# An antibody Fv against a DUF2218 protein

A lysine stood out at the centre of this site, a positive charge on a helix with leucine, valine and phenylalanine for neighbours. It belonged to the target, a DUF2218 domain-containing protein from Hyphomicrobiales.

Target sequence: MIKARTTVATPAASKYLQQLCKHFAHKAPATFDTKQGRVEFPFGLCELEARDNELAISCDSPDDLSMSKMQGVVGGHLERFAWREKLQVRWDQVHWDSGSDA

Starting Fv: VH: QVQLQQSGAELARPGASVKLSCKASGYTSTDSFTSWVKQRTGQGLEWIGENFPEFDYTYHNEKFRGKATLTADKSSSTAYVQLSSLTSEDSAVYFCARLDLRTREIYWGQGTLVTVSA VL: DVLMTQTPLSLPVSLGDQASISCRSSQSLLGRNGNNMLEWYLQKPGQSPKLLIYKGSNRASGVPDRFSGSGSGTDFTLKISRVEAEDLGVYYCFQVLQLPNTFGGGTKLEIK

The two are predicted to dock like this:
């Protein structure tokens, strides 16, 4: 599994979290409240956390191609919903070995 | 047996708009991205953007902002690119390509020639 | 945007020769798990592009083993061990790591 994260500075983190999850819930399994969200895309898992002044998004994908599409879809929608704030989503590369201990 | 069939050649005047289509048949997949590529005669390939209609996703290369608009019709498995405010610089062959995320296969259409003449 | 620079622009060869085409990116194409997000395409005259190599070095299905891709990060090479007449056309490198995705300028392989 490949992991990526972004944190986006915004006073409206919970608003965007809910907009994203509501939008994607029409297309994919999603659960969310005002502080946390989870969406199961065909290209991986996306988890969201609304903090006081930032929205944290963490994604897990099976490979680089799926992660590229995940970032496009999730980042693109956030930038579109937050066009008034002109948010730019920048993804940090996070690589860790989760091992085989289940 | 996946086939991408692109719409026929277009002859247009400067200032007009055209809408090109790319229809997939033979295999239906909702987990597919469609991209568009421009090639002027004797020139290289330019990537226009991509679309993933299942999740209402579109990305436009900034070089084509205001020129090219990507849309899709999920029910007919058809992707579109609309070219607006045409000039001679828009005369080119336009290819579509479809990437199936499940199989990782990429399929190409045959290309559509657009000719803009004054 | 990631700039992709191919050399040479034109590559005249005799049949049976080895051919080597270079692609250099302005930024590293290494993905999150160390895969090079670089593809090679061949476009024959009058045809759509055809995928030859993905992830820098993996041959696509049906591509002869005389084609090989190598390199990492910012410097990539496509080699054809014995050029055949069917190999004529223009070769493009293409990066799929960052949006917008970008092509190299192309290398025309000519039999001479």
């Amino acid at each position: 599994m490949i992991k990526a994260r972004t944190t986006v500075a915004t006073p409206a983190a919970s608003k965007y979290l809910q907009q994203l999850c509501k939008h994607f819930a029409h297309k994919a399994p999603a659960t969310f409240d005002t502080k946390q969200g989870r969406v199961e895309f065909p290209f991986g898992l996306c988890e969201l956390e609304a903090r006081d002044n930032e929205l944290a998004i963490s994604c897990d994908s099976p490979d680089d191609l799926s992660m590229s599409k995940m970032q496009g879809v999730v980042g693109g929608h956030l930038e579109r919903f937050a066009w008034r704030e002109k948010l730019q989503v920048r993804w940090d590369q996070v690589h860790w070995d989760s091992g085989s201990d289940a | 047996q996946v086939q991408l069939q692109q719409s026929g050649a277009e002859l247009a005047r400067p200032g007009a708009s055209v809408k090109l289509s790319c229809k997939a048949s033979g295999y239906t997949s909702t987990d597919s991205f469609t991209s568009w590529v421009k090639q002027r005669t004797g020139q290289g390939l330019e990537w226009i953007g991509e679309n993933f209609p299942e999740f209402d996703y579109t990305y436009h290369n900034e070089k084509f902002r205001g020129k090219a608009t990507l849309t899709a019709d999920k029910s007919s498995s058809t992707a579109y690119v609309q070219l607006s405010s045409l000039t001679s610089e828009d005369s080119a062959v336009y290819f579509c390509a479809r990437l199936d995320l499940r199989t990782r296969e990429i399929y190409w259409g045959q290309g559509t020639l657009v000719t803009v003449s004054a | 945007d990631v700039l992709m620079t191919q050399t040479p622009l034109s590559l005249p060869v005799s049949l049976g020769d080895q051919a080597s085409i270079s692609c250099r990116s302005s930024q590293s194409l290494l993905g999150r798990n160390g895969n090079n997000m670089l593809e090679w395409y061949l476009q024959k005259p009058g045809q759509s592009p055809k995928l030859l190599i993905y992830k820098g070095s993996n041959r696509a299905s049906g591509v002869p083993d005389r084609f090989s891709g190598s390199g990492s990060g910012t410097d990539f090479t496509l080699k054809i061990s014995r050029v055949e007449a069917e190999d004529l056309g223009v070769y493009y490198c293409f990066q799929v790591l960052q949006l917008p995705n970008t092509f190299g300028g192309g290398t025309k392989l000519e039999i001479k």

All structures and outcomes were computed rather than measured, with each change in binding reflecting how a prediction model rated the variant's interface. Binder residues carry H: or L: for the heavy or light chain and are numbered sequentially along each. Target residues have no prefix.

At the start, that lysine, K69, formed a salt bridge with H:E50 and lay against H:F33. CDR-H2 covered the target loop from F41 to F43, CDR-H3 met L65, and CDR-L1 gathered around D64. This Fv was the first working design, and each round's substitutions were made in the current working design and compared with it.

## Round 1: H:L99F and L:R32K

Together, H:L99F and L:R32K made predicted affinity fall steeply. H:L99 had rested against L65, while L:R32 had touched I2, A4 and Q93 and made a backbone hydrogen bond to D64. The variant could not be placed reliably on the target. A phenyl ring may have crowded L65, but neither substitution was tried alone, and both were dropped.

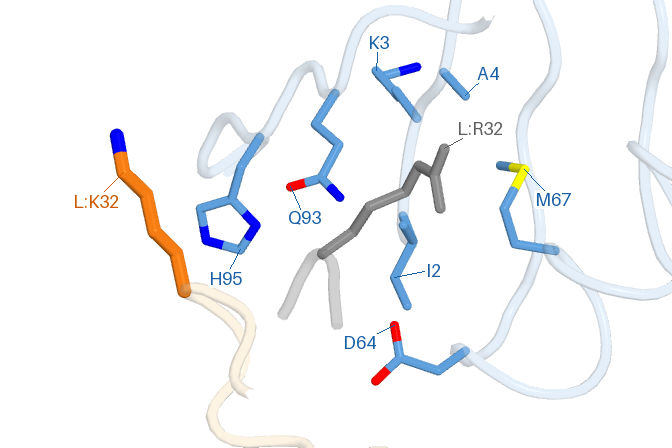
L:R32K laid onto the earlier pose near I2, A4, D64 and Q93, with the old side chain gray, the new one orange and target residues blue. Throughout, dashed lines are the polar contacts of just the one model drawn; a bond that most other predictions lack is treated as absent in the text.

## Round 2: L:R32S

The L:R32S variant ranked about level with the working design and was not kept. Serine gave up A4 but retained I2 and the backbone bond to D64, and it hydrogen-bonded to Q93. A long, positive side chain therefore seemed dispensable here.

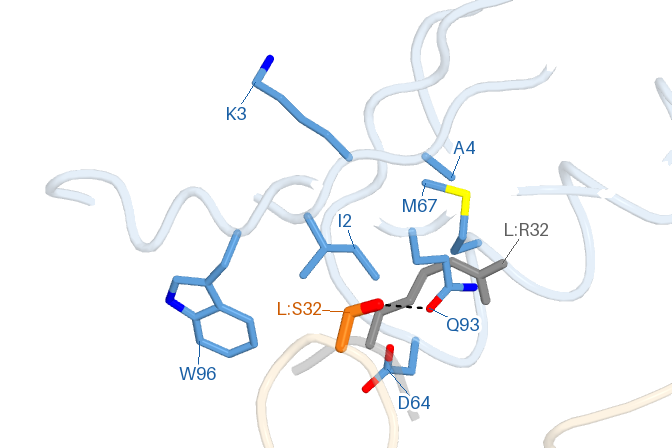
L:R32S with I2, A4, D64 and Q93.

## Round 3: L:G31A

With L:G31A the design ranked lower, so glycine stayed. Either residue only grazed D64. Farther away, H:D56 traded its salt bridge with R80 for one with K27, and H:R104 lost its hydrogen bond to S66. The added methyl group may have altered how the Fv sat, although the local contacts offered no explanation.

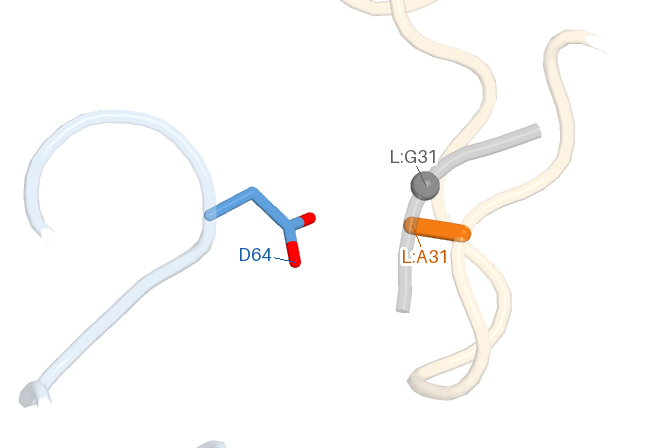
L:G31A beside D64.

## Round 4: H:F55L and H:L101I

Predicted affinity rose with H:F55L and H:L101I, and the pair entered the working design. At H:55, phenylalanine had spread over K27, A28, F41, P42 and F43, whereas leucine settled among F24, F41 and F43. At H:101, isoleucine kept L65 but released F43 and K69. Meanwhile H:F33 gained F43 and V73, and H:K74 no longer lay near the like charge of K27.

A compact aliphatic group plausibly fitted the target's aromatic cluster better than another ring, but the credit could not be divided between the substitutions.

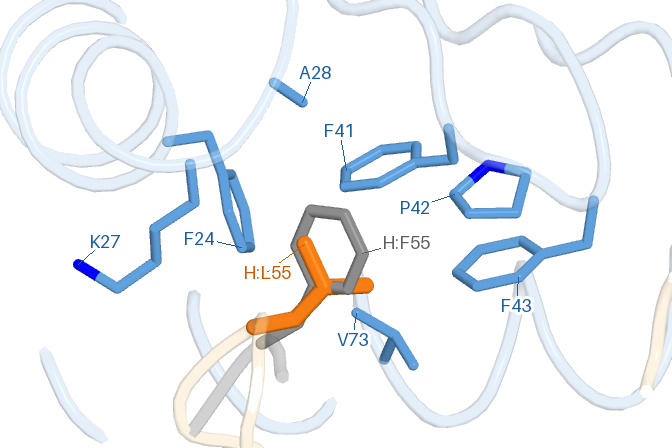
H:F55L among F24, K27, F41, P42 and F43.

## Round 5: H:Y57N and H:R102E

The combination of H:Y57N and H:R102E ranked far worse and was discarded. The tyrosine had lain across G72, V73 and H77, and the arginine against P42. No dependable binding geometry emerged for their replacements. A helical glycine such as G72 leaves a flat surface that suits a ring, and asparagine may have been too small to cover it, though the charge reversal could also have contributed.

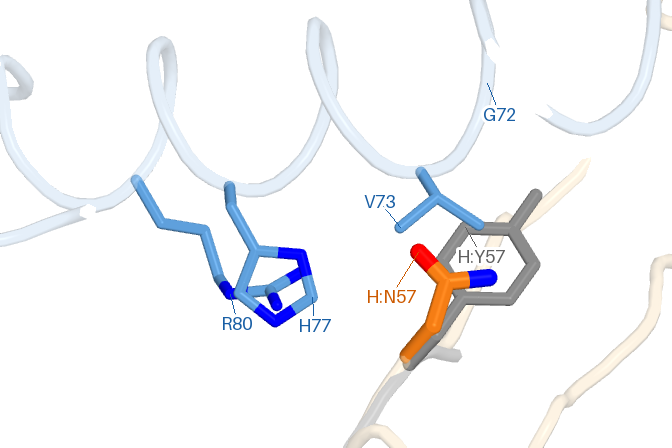
H:Y57N with G72, V73, H77 and R80.

## Round 6: H:L55I and L:M37L

H:L55I and L:M37L left predicted affinity essentially unchanged, and neither was adopted. Isoleucine held F41 and F43 and reached V73, but lost F24 and a backbone hydrogen bond to H77. At L:37, leucine kept methionine's contact with D64 but not with L65. Both positions appeared to tolerate a hydrophobic residue of similar size.

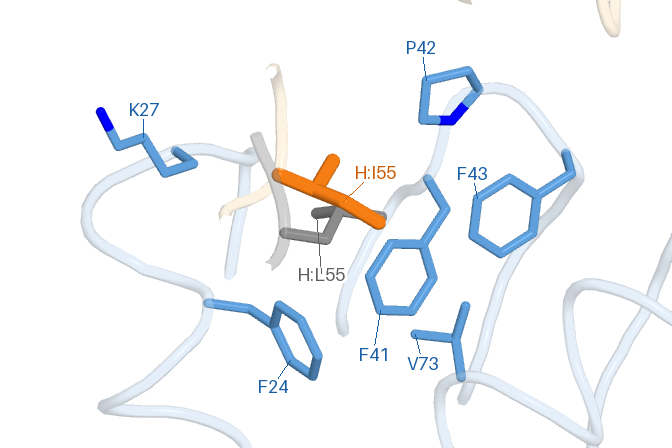
H:L55I with F24, F41, F43 and V73.

## Round 7: H:E54Y and H:D56Q

Predicted affinity fell when H:E54Y was paired with H:D56Q, and the working design stood. The tyrosine leaned on K27 and hydrogen-bonded to its backbone, where glutamate had hardly reached it. Glutamine stayed against H23 but lost aspartate's salt bridge with R80 and backbone bond to H77. Removing acidic groups beside this basic patch probably cost more than the new contacts returned.

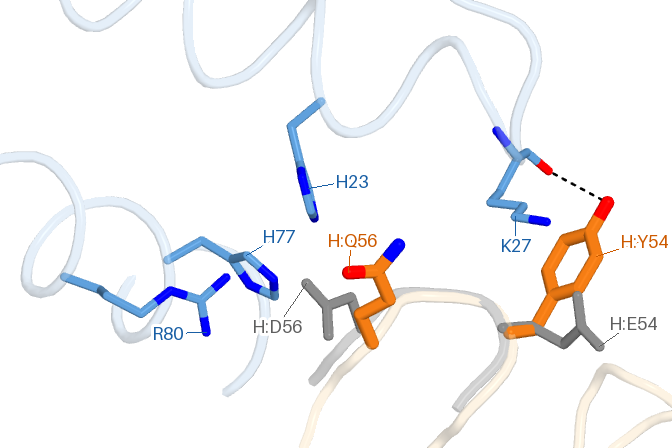
H:D56Q and H:E54Y with H23, K27, H77 and R80.

## Round 8: H:F33L

On its own, H:F33L ranked far lower and was rejected. The ring had spanned F43, K69 and V73, while leucine found no lasting contact. The Fv shifted, and H:D31, H:Y57 and H:I101 came away from P42, G72 and L65, respectively. Such widespread losses suggested that the ring braced the whole interface, a role that hydrophobicity alone could not fill.

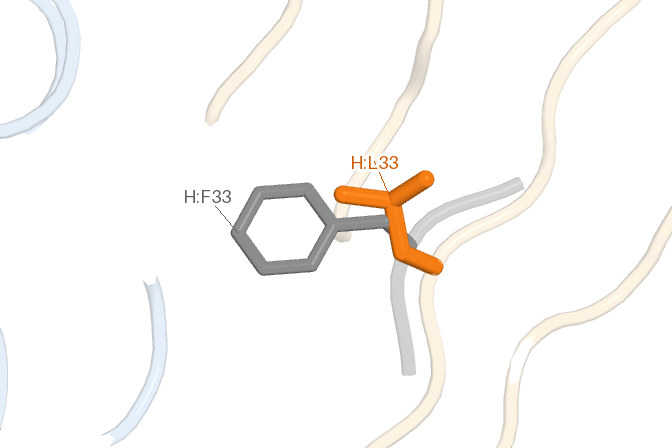
H:F33L, with the old binder laid onto the new pose.

## Round 9: L:G31S

L:G31S made no appreciable difference to the ranking, and glycine was retained. Serine pressed against D64 and hydrogen-bonded to it, but L:R32 and L:N33 lost their backbone bonds to that residue, as did L:L97 to S68. The hydroxyl may have repaid the cost of adding a side chain here, which alanine could not do.

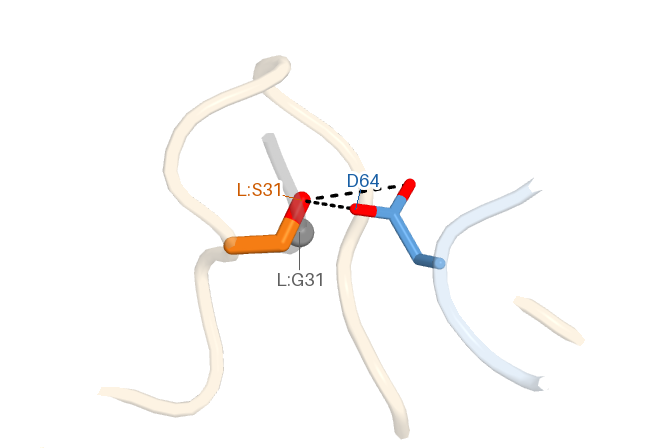
L:G31S beside D64.

## Round 10: H:L55Y

After H:L55Y, predicted affinity fell, so leucine remained. Tyrosine kept F24 and F41 but left F43 and extended over K27, A28 and P42, much as the original phenylalanine had. H:F33 also lost F43. This supported the inference that a ring at H:55 was too bulky for the best packing around the target's phenylalanines.

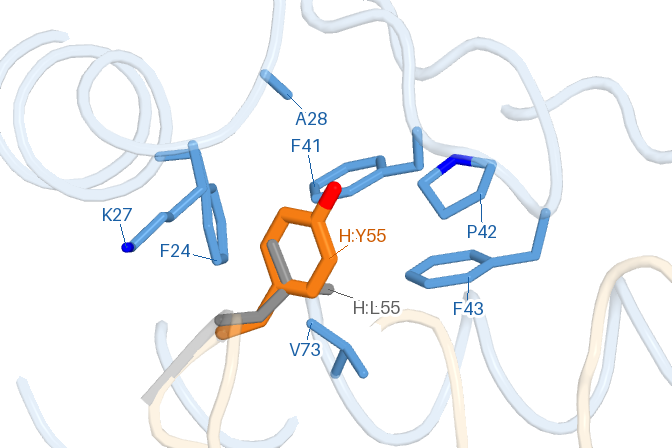
H:L55Y with F24, K27, A28, F41, P42 and F43.

## Round 11: H:Y57K

A large fall in predicted affinity followed H:Y57K, which was set aside. With the tyrosine gone from G72, V73 and H77, the modelled complex became uncertain. Lysine lacks a flat face and would bring positive charge toward R80. Both variants lacking this tyrosine had now fared badly, pointing to the lost ring as a likely common cause.

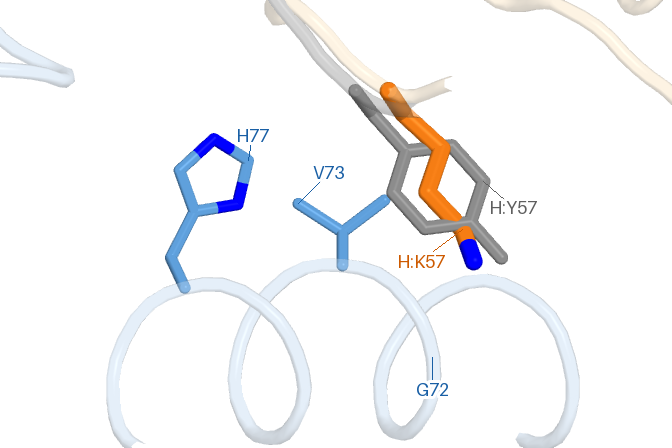
H:Y57K with G72, V73 and H77.

## Round 12: H:D56W

The design bearing H:D56W ranked worse and went no further. Tryptophan kept H23 and the backbone bond to H77 and added H26 and K27, but it could not pair with R80. H:K74 also came close to K27 again. As with glutamine, the result suggested that negative charge mattered here, and broader packing did not replace it.

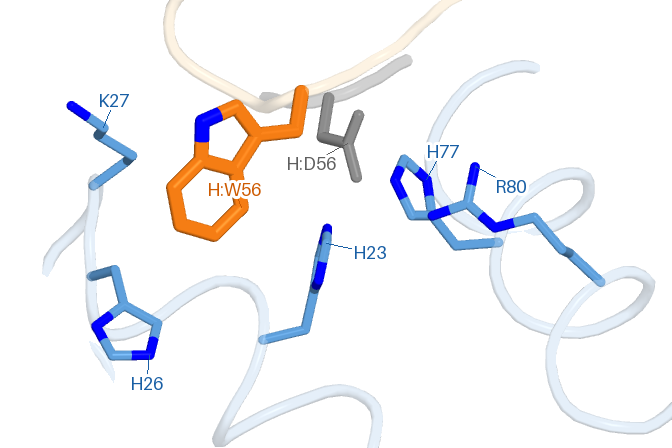
H:D56W with H23, H26, K27, H77 and R80.

## Round 13: H:L99K

H:L99K ranked lower than the working design and was not retained. Leucine had sat against L65, which lysine scarcely reached. H:R102 lost P42, and H:R104 lost its hydrogen bond to S66. A positive charge was probably ill suited to a nonpolar spot near K69.

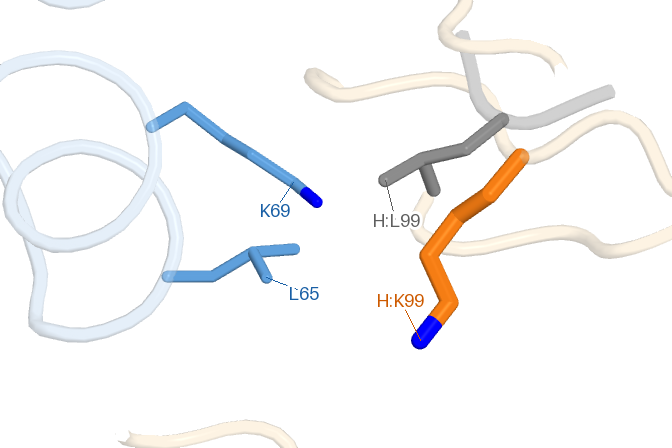
H:L99K with L65 and K69.

## Round 14: H:F33I and H:I101E

Combining H:F33I with H:I101E lowered predicted affinity, and both were left behind. Of the ring's former partners, isoleucine kept only K69. The new glutamate abandoned L65 for a salt bridge with K69, but the Fv moved, and the bridges from H:E50 to K69 and H:R104 to D63 disappeared. The lysine seemed merely to have changed partners while packing was lost, though each substitution's share remained unresolved.

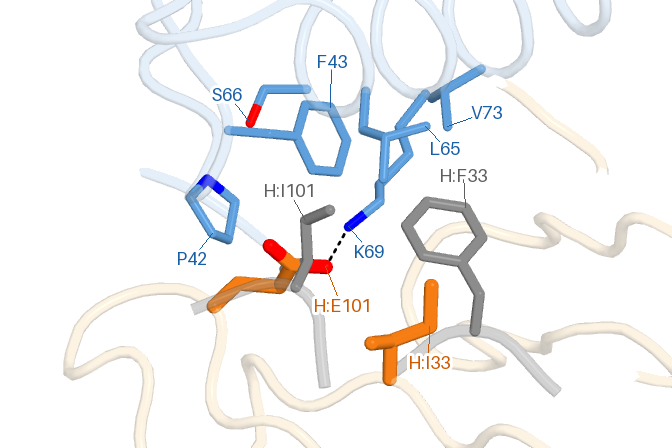
H:I101E and H:F33I with F43, L65, K69 and V73.

## Round 15: H:R104K

The H:R104K variant ranked higher and became the working design. Lysine preserved arginine's salt bridge with D63 and hydrogen bond to S66, and it added contact with L65. Its slimmer tip may have let the hydrocarbon chain lie along the target leucine while the charge still reached the aspartate.

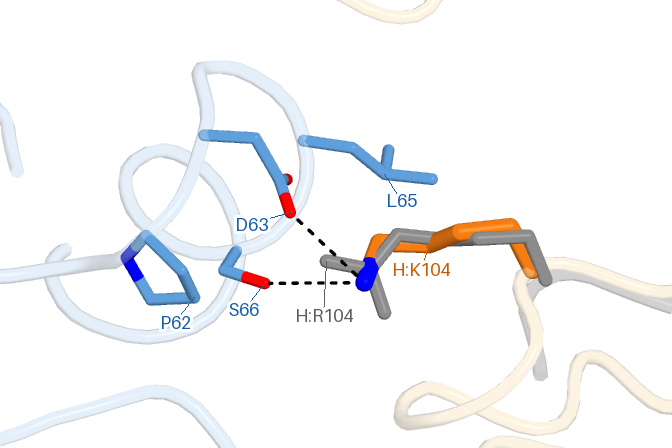
H:R104K with P62, D63, L65 and S66.

## Round 16: H:E54D

Predicted affinity held roughly steady with H:E54D, which was not carried forward. Both acids only brushed K27, although elsewhere L:R32 slipped off A4. Shortening a peripheral side chain while keeping its charge apparently mattered little.

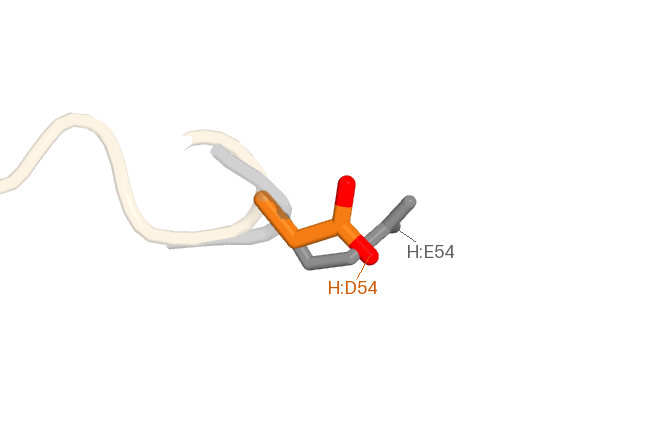
H:E54D, with no target residue near enough to be drawn.

## Round 17: L:L99P

In CDR-L3, L:L99P ranked much the same, leaving the working design unaltered. Leucine had skimmed G72, and proline made no consistent contact. L:R32 gained a salt bridge with D92, while H:D56 lost its bridge with R80 and H:L55 its backbone bond to H77. These distant changes may have offset one another.

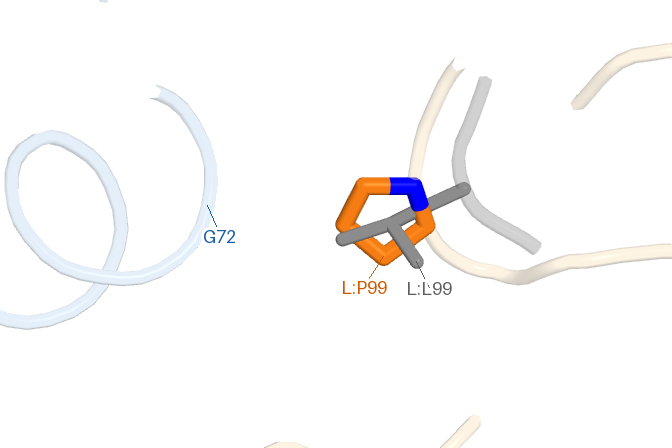
L:L99P near G72.

## Round 18: L:N33G

With L:N33G, predicted affinity rose, and the substitution was kept. Glycine surrendered asparagine's contact with I2 but maintained the backbone bond to D64. Its neighbour L:R32 took over I2 and formed a salt bridge with D92, while H:I101 gained F43. Removing the side chain plausibly gave the loop room or flexibility to seat the arginine better.

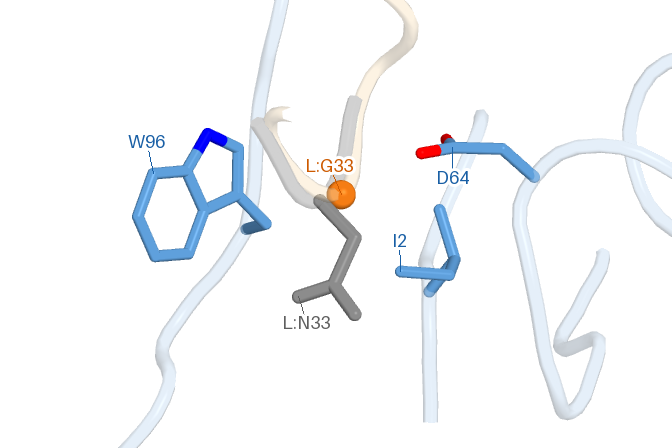
L:N33G with I2, D64 and W96.

## The resulting design

The best design overall carried H:F55L, H:L101I, H:R104K and L:N33G. It ranked far higher than the starting Fv, and its interface was predicted with confidence.

Final Fv: VH: QVQLQQSGAELARPGASVKLSCKASGYTSTDSFTSWVKQRTGQGLEWIGENFPELDYTYHNEKFRGKATLTADKSSSTAYVQLSSLTSEDSAVYFCARLDIRTKEIYWGQGTLVTVSA VL: DVLMTQTPLSLPVSLGDQASISCRSSQSLLGRGGNNMLEWYLQKPGQSPKLLIYKGSNRASGVPDRFSGSGSGTDFTLKISRVEAEDLGVYYCFQVLQLPNTFGGGTKLEIK

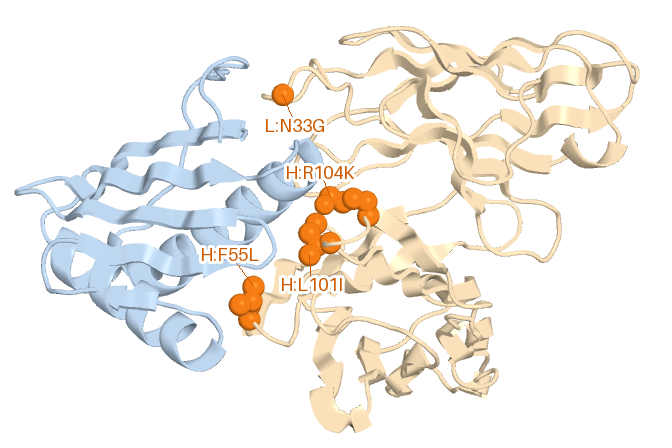
The whole final complex, with the target pale blue, the binder pale orange and the side chains that differ from the start as orange spheres.

## What the target asked of a binder

The predictions most strongly favored keeping two aromatic residues, H:F33 across F43, K69 and V73, and H:Y57 over G72, V73 and H77. Against the target's own aromatic cluster of F24, F41 and F43, they preferred a compact aliphatic residue at H:55. Leucine at H:99 against L65 and isoleucine at H:101 against F43 completed the nonpolar core.

Around that core, the favored designs matched charges, with H:E50 facing K69, H:D56 facing R80, and lysine in preference to arginine at H:104 facing D63. CDR-L1 held D64 largely through backbone hydrogen bonds and did best with glycine at L:33. Serine at L:31 or L:32, aspartate at H:54 and proline at L:99 were tolerated without gain.

The changes to avoid, by these predictions, were removing either aromatic anchor, placing a ring at H:55, neutralizing H:56, putting lysine at H:99 and putting alanine at L:31. New contacts were generally a poor bargain when they came at the expense of the core packing or an established charge pair.